The target is a DUF1652 domain-containing protein from Pseudomonas.

Target sequence: MKCMSLPRACELINIYFQPLAFEAALDAPQSLHACVFDPASGERLLTVLGIHCNTSPTLHDVKRIIRTIESDLQIVMPSVRSGALPATL

Starting minibinder sequence: SEYYDYPLTQTREYNSTEKGISKVRSSARAKKNGDNLEIYFDFEFYDKNDKELKKIKSDYAFEYSIENLDKPDSYDQVYEDMRDSQKKALQ

This is the structural model for those sequences.
């Protein structure tokens, strides 16, 4: 399995969720928090604590984080697109 | 008594929902049954002022092969089941 940097993984996730913005940081070695917000207004839509991830995420980790965020966003914004994961990741 | 805390705690904060929920704390209890792990998901629901609106301690389990939990992608199903259990708890 090929690893990538956490900033790179966040960039891919950000692209997936446009026009919404995605930010994440590690709280502990394998515990990530993530936030999704509207960059135009700065409104925070969702915060998730306790996502299982480290500093060298794989494509699998990226896809799992995306699914986590999509599921939660459907609670806040039912019209948010449920999309297939990018094939090139 | 025979359950133990499974390390799968998550906290989710929402801007708003139609039910007034702004925060959900999810946790898990697990029990081994042979080659399988039985996981029960528990939830605490809060409003924007951190007032507890609802607490659910599940009485049903999701079952996973312990061998399969070591594989890539195995936790995807566990997280999906947790979210599905949360949706059911809100109904």
């Amino acid at each position: 399995m090929k690893c990538m940097s956490l900033p790179r993984a966040c960039e891919l996730i950000n692209i997936y969720f446009q026009p919404l913005a995605f930010e994440a940081a590690l709280d502990a070695p394998q515990s990530l928090h993530a936030c999704v917000f509207d960059p135009a207004s700065g409104e925070r839509l969702l915060t998730v604590l306790g996502i299982h991830c480290n500093t060298s995420p794989t494509l699998h980790d990226v896809k799992r984080i995306i699914r986590t965020i999509e599921s939660d966003l459907q609670i806040v914004m039912p019209s948010v697109r449920s999309g297939a994961l990018p094939a090139t990741l | 008594s025979e359950y133990y805390d499974y390390p799968l705690t998550q906290t989710r904060e929402y801007n708003s929902t139609e039910k007034g929920i702004s925060k959900v704390r999810s946790s898990a209890r697990a029990k081994k049954n042979g080659d399988n792990l039985e996981i029960y998901f528990d939830f605490e629901f809060y409003d924007k002022n951190d007032k507890e609106l609802k607490k659910i301690k599940s009485d049903y389990a999701f079952e996973y092969s312990i061998e399969n939990l070591d594989k890539p992608d195995s936790y995807d199903q566990v997280y999906e089941d947790m979210r599905d259990s949360q949706k059911k708890a809100l109904q």

All structures and binding effects described here were predicted by computation, not measured.

## Step 1: Asp76 to Asn

Asp76, on the binder's helix, lay against the target's His60 and formed a salt bridge with its Arg64. Replacing it with Asn boosted predicted binding, and the variant became the current lead. Asn76 hydrogen-bonded to both residues, although binder Arg83 lost contact with target Thr68. A neutral amide that can both donate and accept hydrogen bonds apparently suited this site better than a charge.

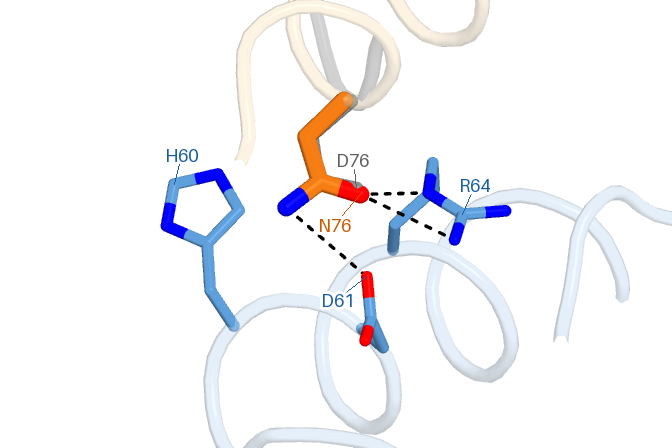
Binder Asp76 to Asn beside target His60, Asp61 and Arg64, with the old side chain gray, the new one orange and target residues blue. In every panel, a dashed line is a polar contact in that particular model; the description keeps to bonds found in a majority of the models.

## Step 2: Asn76 to Gln

The binder's Asn76, with its hydrogen bonds to target His60 and Arg64, was next changed to Gln. Grafting this onto the current lead loosened its modelled grip. The variant could not be placed reliably, but the extra methylene may have carried the amide past its partners.

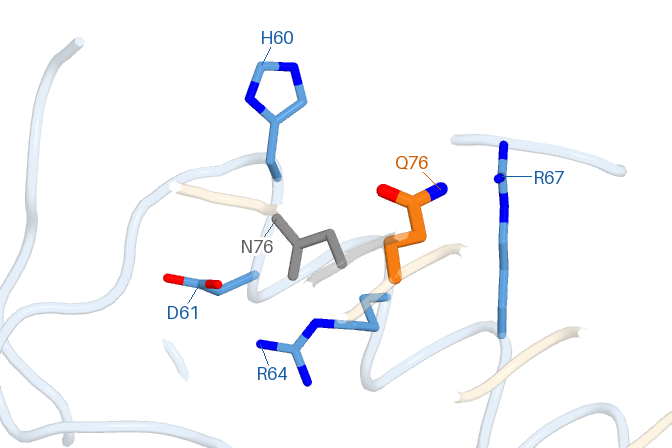
Binder Asn76 to Gln, with target His60, Asp61, Arg64 and Arg67.

## Step 3: Asn76 to Glu

The same Asn76, bonded to target His60 and Arg64, was replaced with Glu. Engineered into the current lead, this weakened predicted binding. No dependable geometry emerged. Glu combines the length of Gln with the charge of Asp, and both had fared worse than Asn, which was kept.

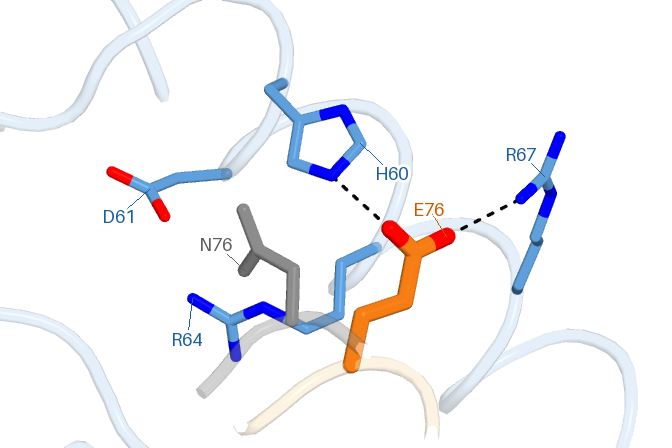
Binder Asn76 to Glu, with target His60, Asp61, Arg64 and Arg67.

## Step 4: Tyr14 to Lys

Tyr14, on the binder's strand, nestled among the target's Leu46, Ile75 and Val76 and hydrogen-bonded to its Asp72. For Tyr14 to Lys, binding was expected to fall sharply. The docking became uncertain. Lys could in principle pair with Asp72, but probably could not stand in for a ring covering such a hydrophobic patch.

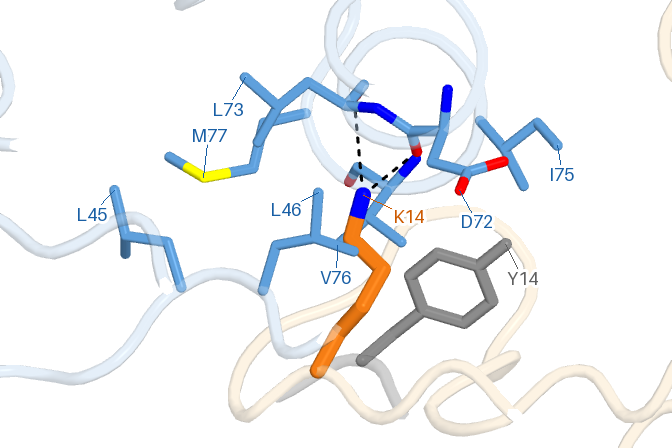
Binder Tyr14 to Lys, with target Leu46, Asp72, Ile75 and Val76.

## Step 5: Tyr79 to Arg

The binder's helical Tyr79 rested on target His52 and Arg64. What replacing it with Arg did was greatly reduce predicted binding. No trustworthy arrangement was found, though losing the ring and putting a positive charge beside Arg64 are both plausible causes.

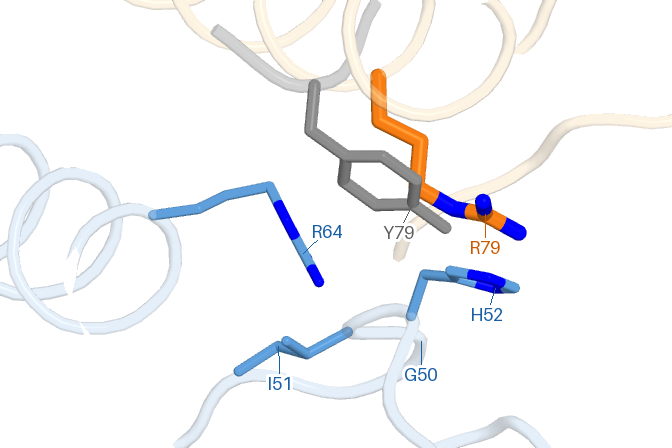
Binder Tyr79 to Arg, with target Gly50, Ile51, His52 and Arg64.

## Step 6: Glu13 to Lys

Binder Glu13 met the target only through a backbone hydrogen bond to Thr47, part of the pairing between the two proteins' strands. Grafting in Lys loosened the predicted hold and left the binder's position unclear. Lys retains the same backbone groups, so that contact did not explain the loss; repulsion from the target's nearby Arg44 is one possibility.

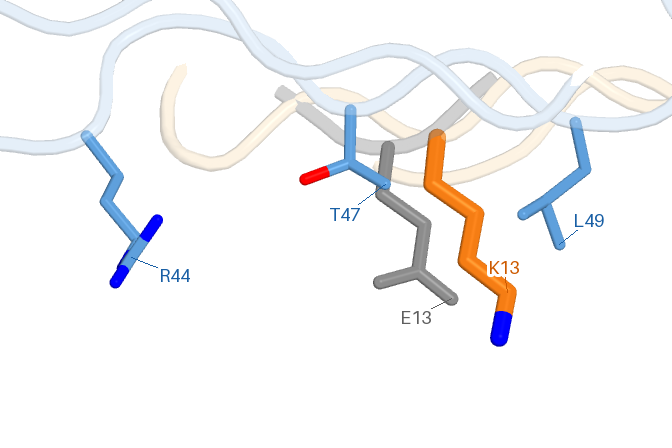
Binder Glu13 to Lys, with target Arg44, Thr47 and Leu49.

## Step 7: Glu13 to Ile

Glu13, with its single backbone link to target Thr47, was then changed to Ile. This replacement tightened modelled binding and was carried forward. Ile13 kept the hydrogen bond and also leaned on Thr47. Beta-branched residues favor strand geometry, so it probably steadied the pairing as well as adding contact.

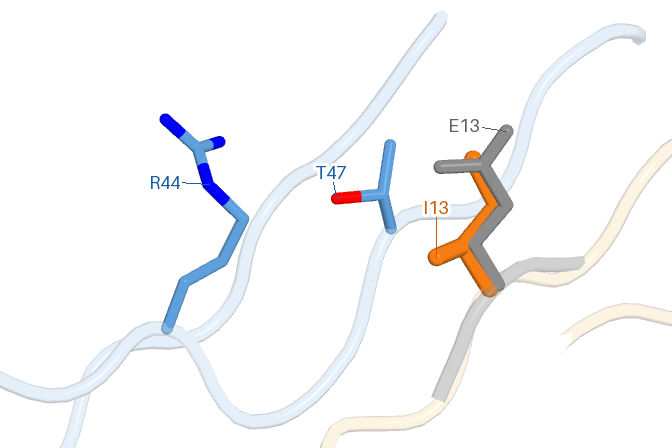
Binder Glu13 to Ile, with target Arg44 and Thr47.

## Step 8: Ile13 to Ala

The binder's Ile13, which both touched and hydrogen-bonded to target Thr47, was trimmed to Ala. Binding was expected to drop steeply. The complex was too uncertain to read contacts from, but the result fitted a need for bulk and strand preference, both of which Ala lacks.

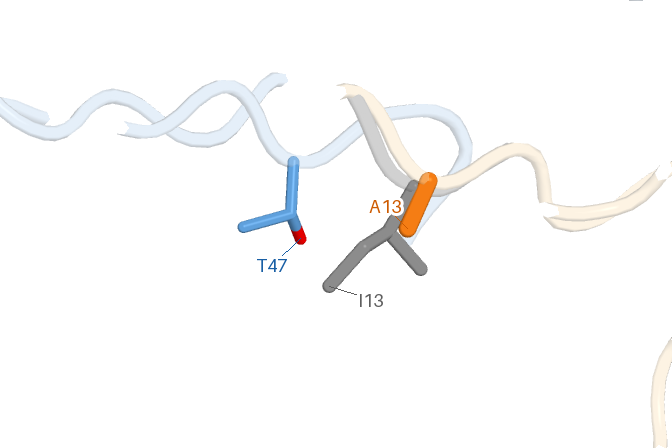
Binder Ile13 to Ala, with target Thr47.

## Step 9: Glu18 to Trp

Glu18, in the loop after the binder's strand, only grazed target Met77. Replacing it with Trp reduced predicted binding. The indole reached target Ile75, and binder Asn15 gained a hydrogen bond to the backbone of target Arg44, while binder Gln10 lost its bond to the backbone of target Gly50. The gains at one end of the strand may have cost a better fit at the other.

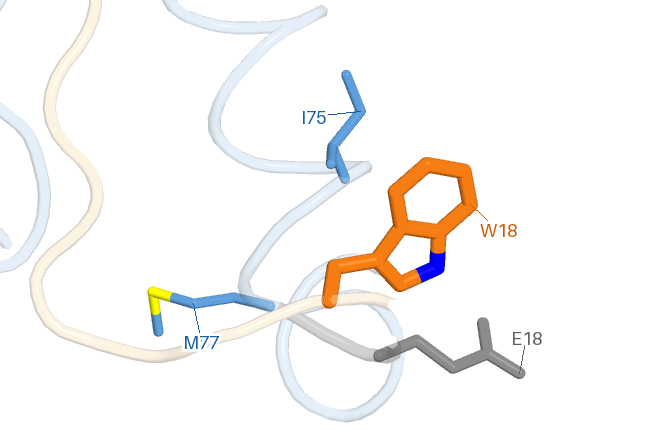
Binder Glu18 to Trp, with target Ile75 and Met77.

## Step 10: Four replacements across strand and helix

This step combined Gln10 to Phe, Thr11 to Pro, Asn76 to Asp and Tyr79 to Arg. Binder Gln10 and Thr11 had hydrogen-bonded to the backbone of target Gly50 and Leu49, respectively; Asn76 had engaged target His60 and Arg64, and Tyr79 target His52 and Arg64.

Grafted in together, they severely loosened the modelled grip, leaving no credible placement. The blame could not be divided, but Asp76 and Arg79 had each been unfavorable before, and proline lacks the backbone NH used in strand pairing.

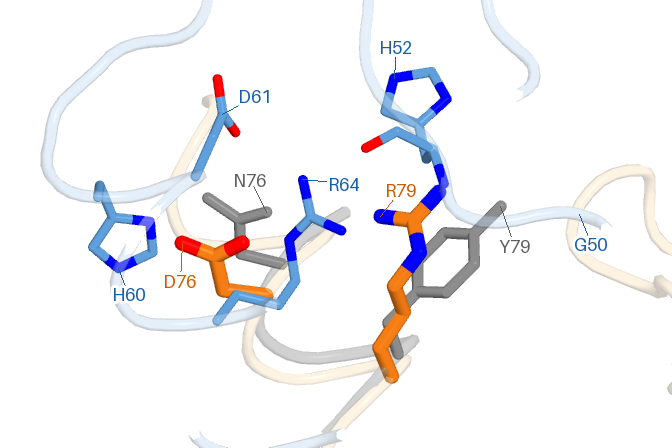
Binder Asn76 to Asp and Tyr79 to Arg, laid onto the earlier pose, with target Gly50, His52, His60, Asp61 and Arg64.

## Step 11: Arg12 to Thr

Arg12, on the binder's strand, lay against target Val48 and formed a salt bridge with target Asp72. Engineering in Thr tightened predicted binding substantially and gave a new current lead.

Thr12 still touched Asp72, but the salt bridge passed to binder Arg83, and binder Tyr79 gained a hydrogen bond to target Thr68. Binder Gln10 shifted from target Gly50 to Val48, and binder Tyr14 lost contact with target Leu46. A short, strand-favoring residue probably made room for the binder's helix to settle against the target.

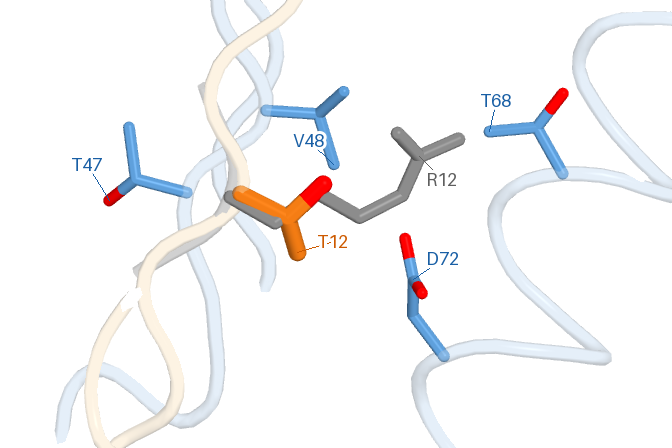
Binder Arg12 to Thr, with target Thr47, Val48, Thr68 and Asp72.

## Step 12: Asn76 to Ile

Binder Asn76 now touched target His60 and hydrogen-bonded to target Arg64. For Asn76 to Ile, binding was expected to fall. Ile contacted both residues but could not make the hydrogen bond, which suggested that filling this space was not enough. Asn stayed.

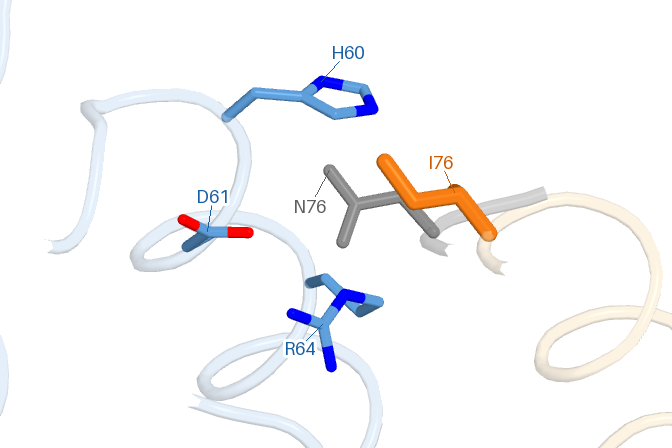
Binder Asn76 to Ile, with target His60, Asp61 and Arg64.

## Step 13: Lys87 to His

Lys87, near the end of the binder's helix, just brushed target Ser71. Changing it to His boosted predicted binding, and the replacement was kept. His87 hydrogen-bonded to target Ser71 and Asp72 and lay against Ile75. Elsewhere, binder Tyr14 regained target Leu46, binder Tyr75 reached target Arg64, and binder Arg83 bonded to Ser71. The compact polar ring seemed well matched to a spot where polar and hydrophobic side chains meet.

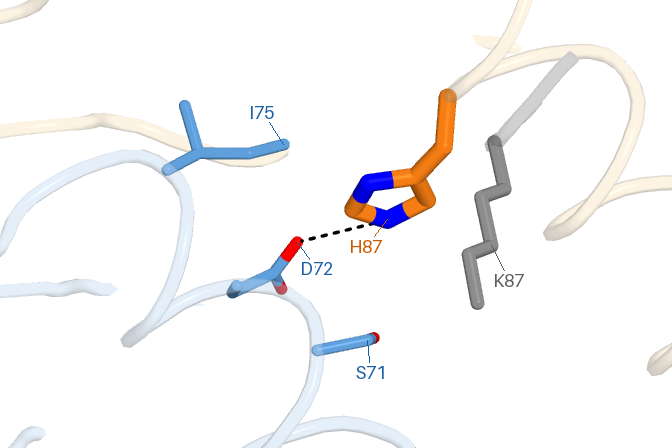
Binder Lys87 to His, with target Ser71, Asp72 and Ile75.

## Step 14: Positions 8, 15, 78 and 86

Leu8 to Val, Asn15 to Ser, Val78 to Ile and Gln86 to Arg were made together. Binder Leu8 and Val78 had no consistent target contact, Asn15 paired backbone to backbone with target Leu45, and Gln86 scarcely reached target Asp72. Grafting the set onto the current lead improved its modelled grip, and all four were carried forward.

Ser15 added a second hydrogen bond to the Leu45 backbone, and Arg86 formed a salt bridge with Asp72, while Val8 and Ile78 stayed off the interface. Binder Gln10 recovered its bond to target Gly50, though binder Tyr75 and Tyr79 gave up some contacts. The new polar links may have helped, but no replacement was tested alone.

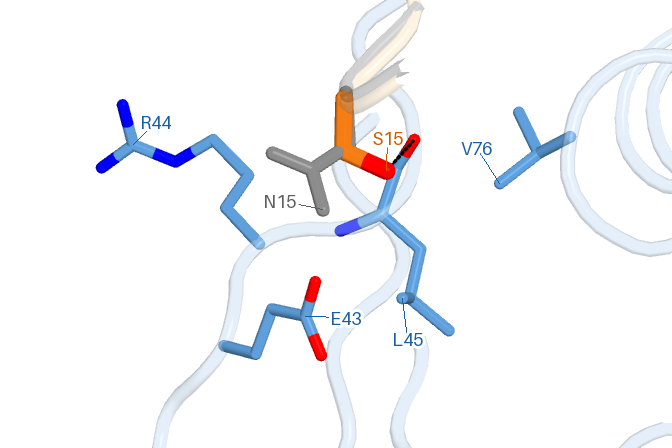
Binder Asn15 to Ser, with target Glu43, Arg44, Leu45 and Val76.

## Step 15: Positions 13, 75, 86 and 87

This step combined Ile13 to Glu, Tyr75 to Asp, Arg86 to His and His87 to Phe. Binder Ile13 had leaned on target Thr47 and Tyr75 on target His52. Arg86 had paired with target Asp72, and His87 had bonded to target Ser71 while touching Ile75. Engineered in together, the replacements loosened predicted binding.

Glu13 kept only its backbone bond, Asp75 still touched His52, and His86 lost the salt bridge. Phe87 contacted target Ser71, Gln74 and Ile75 without hydrogen bonds. New bonds from binder Glu80 and Arg83 apparently did not compensate. Only position 13 had been compared in isolation, with Glu trailing Ile.

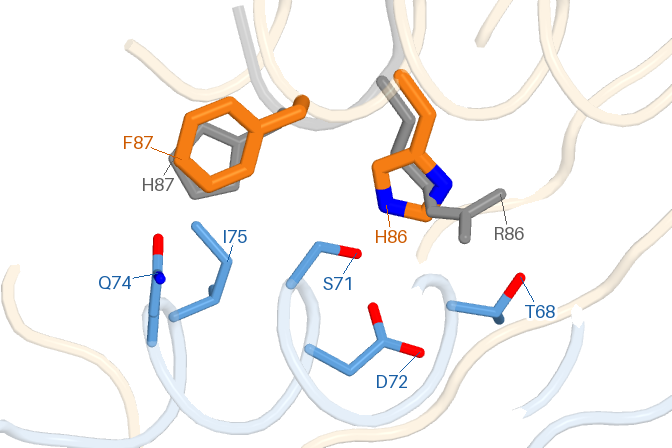
Binder His87 to Phe and Arg86 to His, with target Thr68, Ser71, Asp72, Gln74 and Ile75.

## Step 16: Thr11 to Val

Binder Thr11 sat against target Leu49 and paired with its backbone. With Val in its place, binding was expected to hold about level, and the current lead was unchanged. Val preserved both interactions, although binder Gln10 slipped off target Val48. The two side chains share a branched shape, so the hydroxyl probably mattered little.

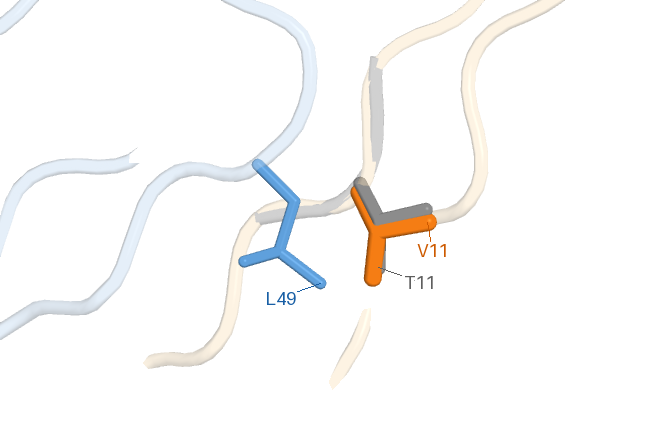
Binder Thr11 to Val, with target Leu49.

## The final design

The best design was the one from step 14, carrying Val8, Thr12, Ile13, Ser15, Asn76, Ile78, Arg86 and His87. Its interface was modelled with confidence, and it was predicted to bind far better than the starting design.

Final sequence: SEYYDYPVTQTTIYSSTEKGISKVRSSARAKKNGDNLEIYFDFEFYDKNDKELKKIKSDYAFEYSIENLDKPDSYNQIYEDMRDSRHKALQ

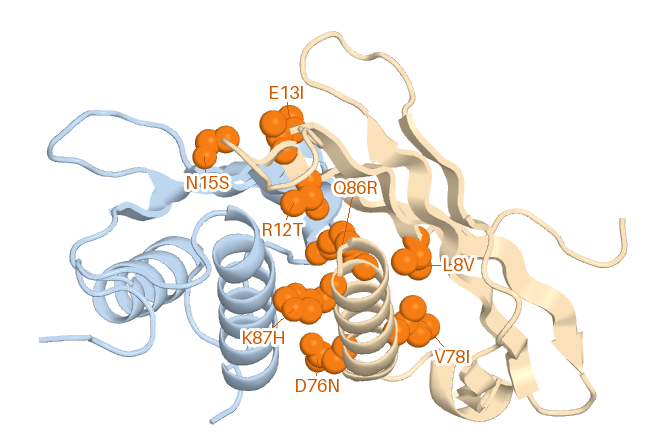
The final complex, with the target pale blue, the binder pale orange and side chains that differ from the start as orange spheres.

## What the target wants

The predictions favored a binder strand, positions 10 to 15, paired with the target's Leu45 to Gly50. Beta-branched residues suited it: Thr or Val at 11, Thr at 12 and Ile at 13. Tyr14 covered the hydrophobic patch at target Leu46 and Ile75 while hydrogen-bonding to Asp72.

On the binder's helix, the predictions favored a short neutral amide at 76 against target His60 and Arg64, Tyr at 79 against target His52, and His at 87 beside target Ser71 and Ile75. Arg86 facing target Asp72 and Ser15 beside target Leu45 were supported only as part of a group.

They argued against basic residues in place of Tyr14 or Tyr79, Arg at 12, Ala or a charge at 13, Trp at 18, and acidic, longer or purely hydrophobic side chains at 76. A salt bridge was not in itself a reason to keep a residue, since predicted binding improved when either Asp76 or Arg12 was replaced.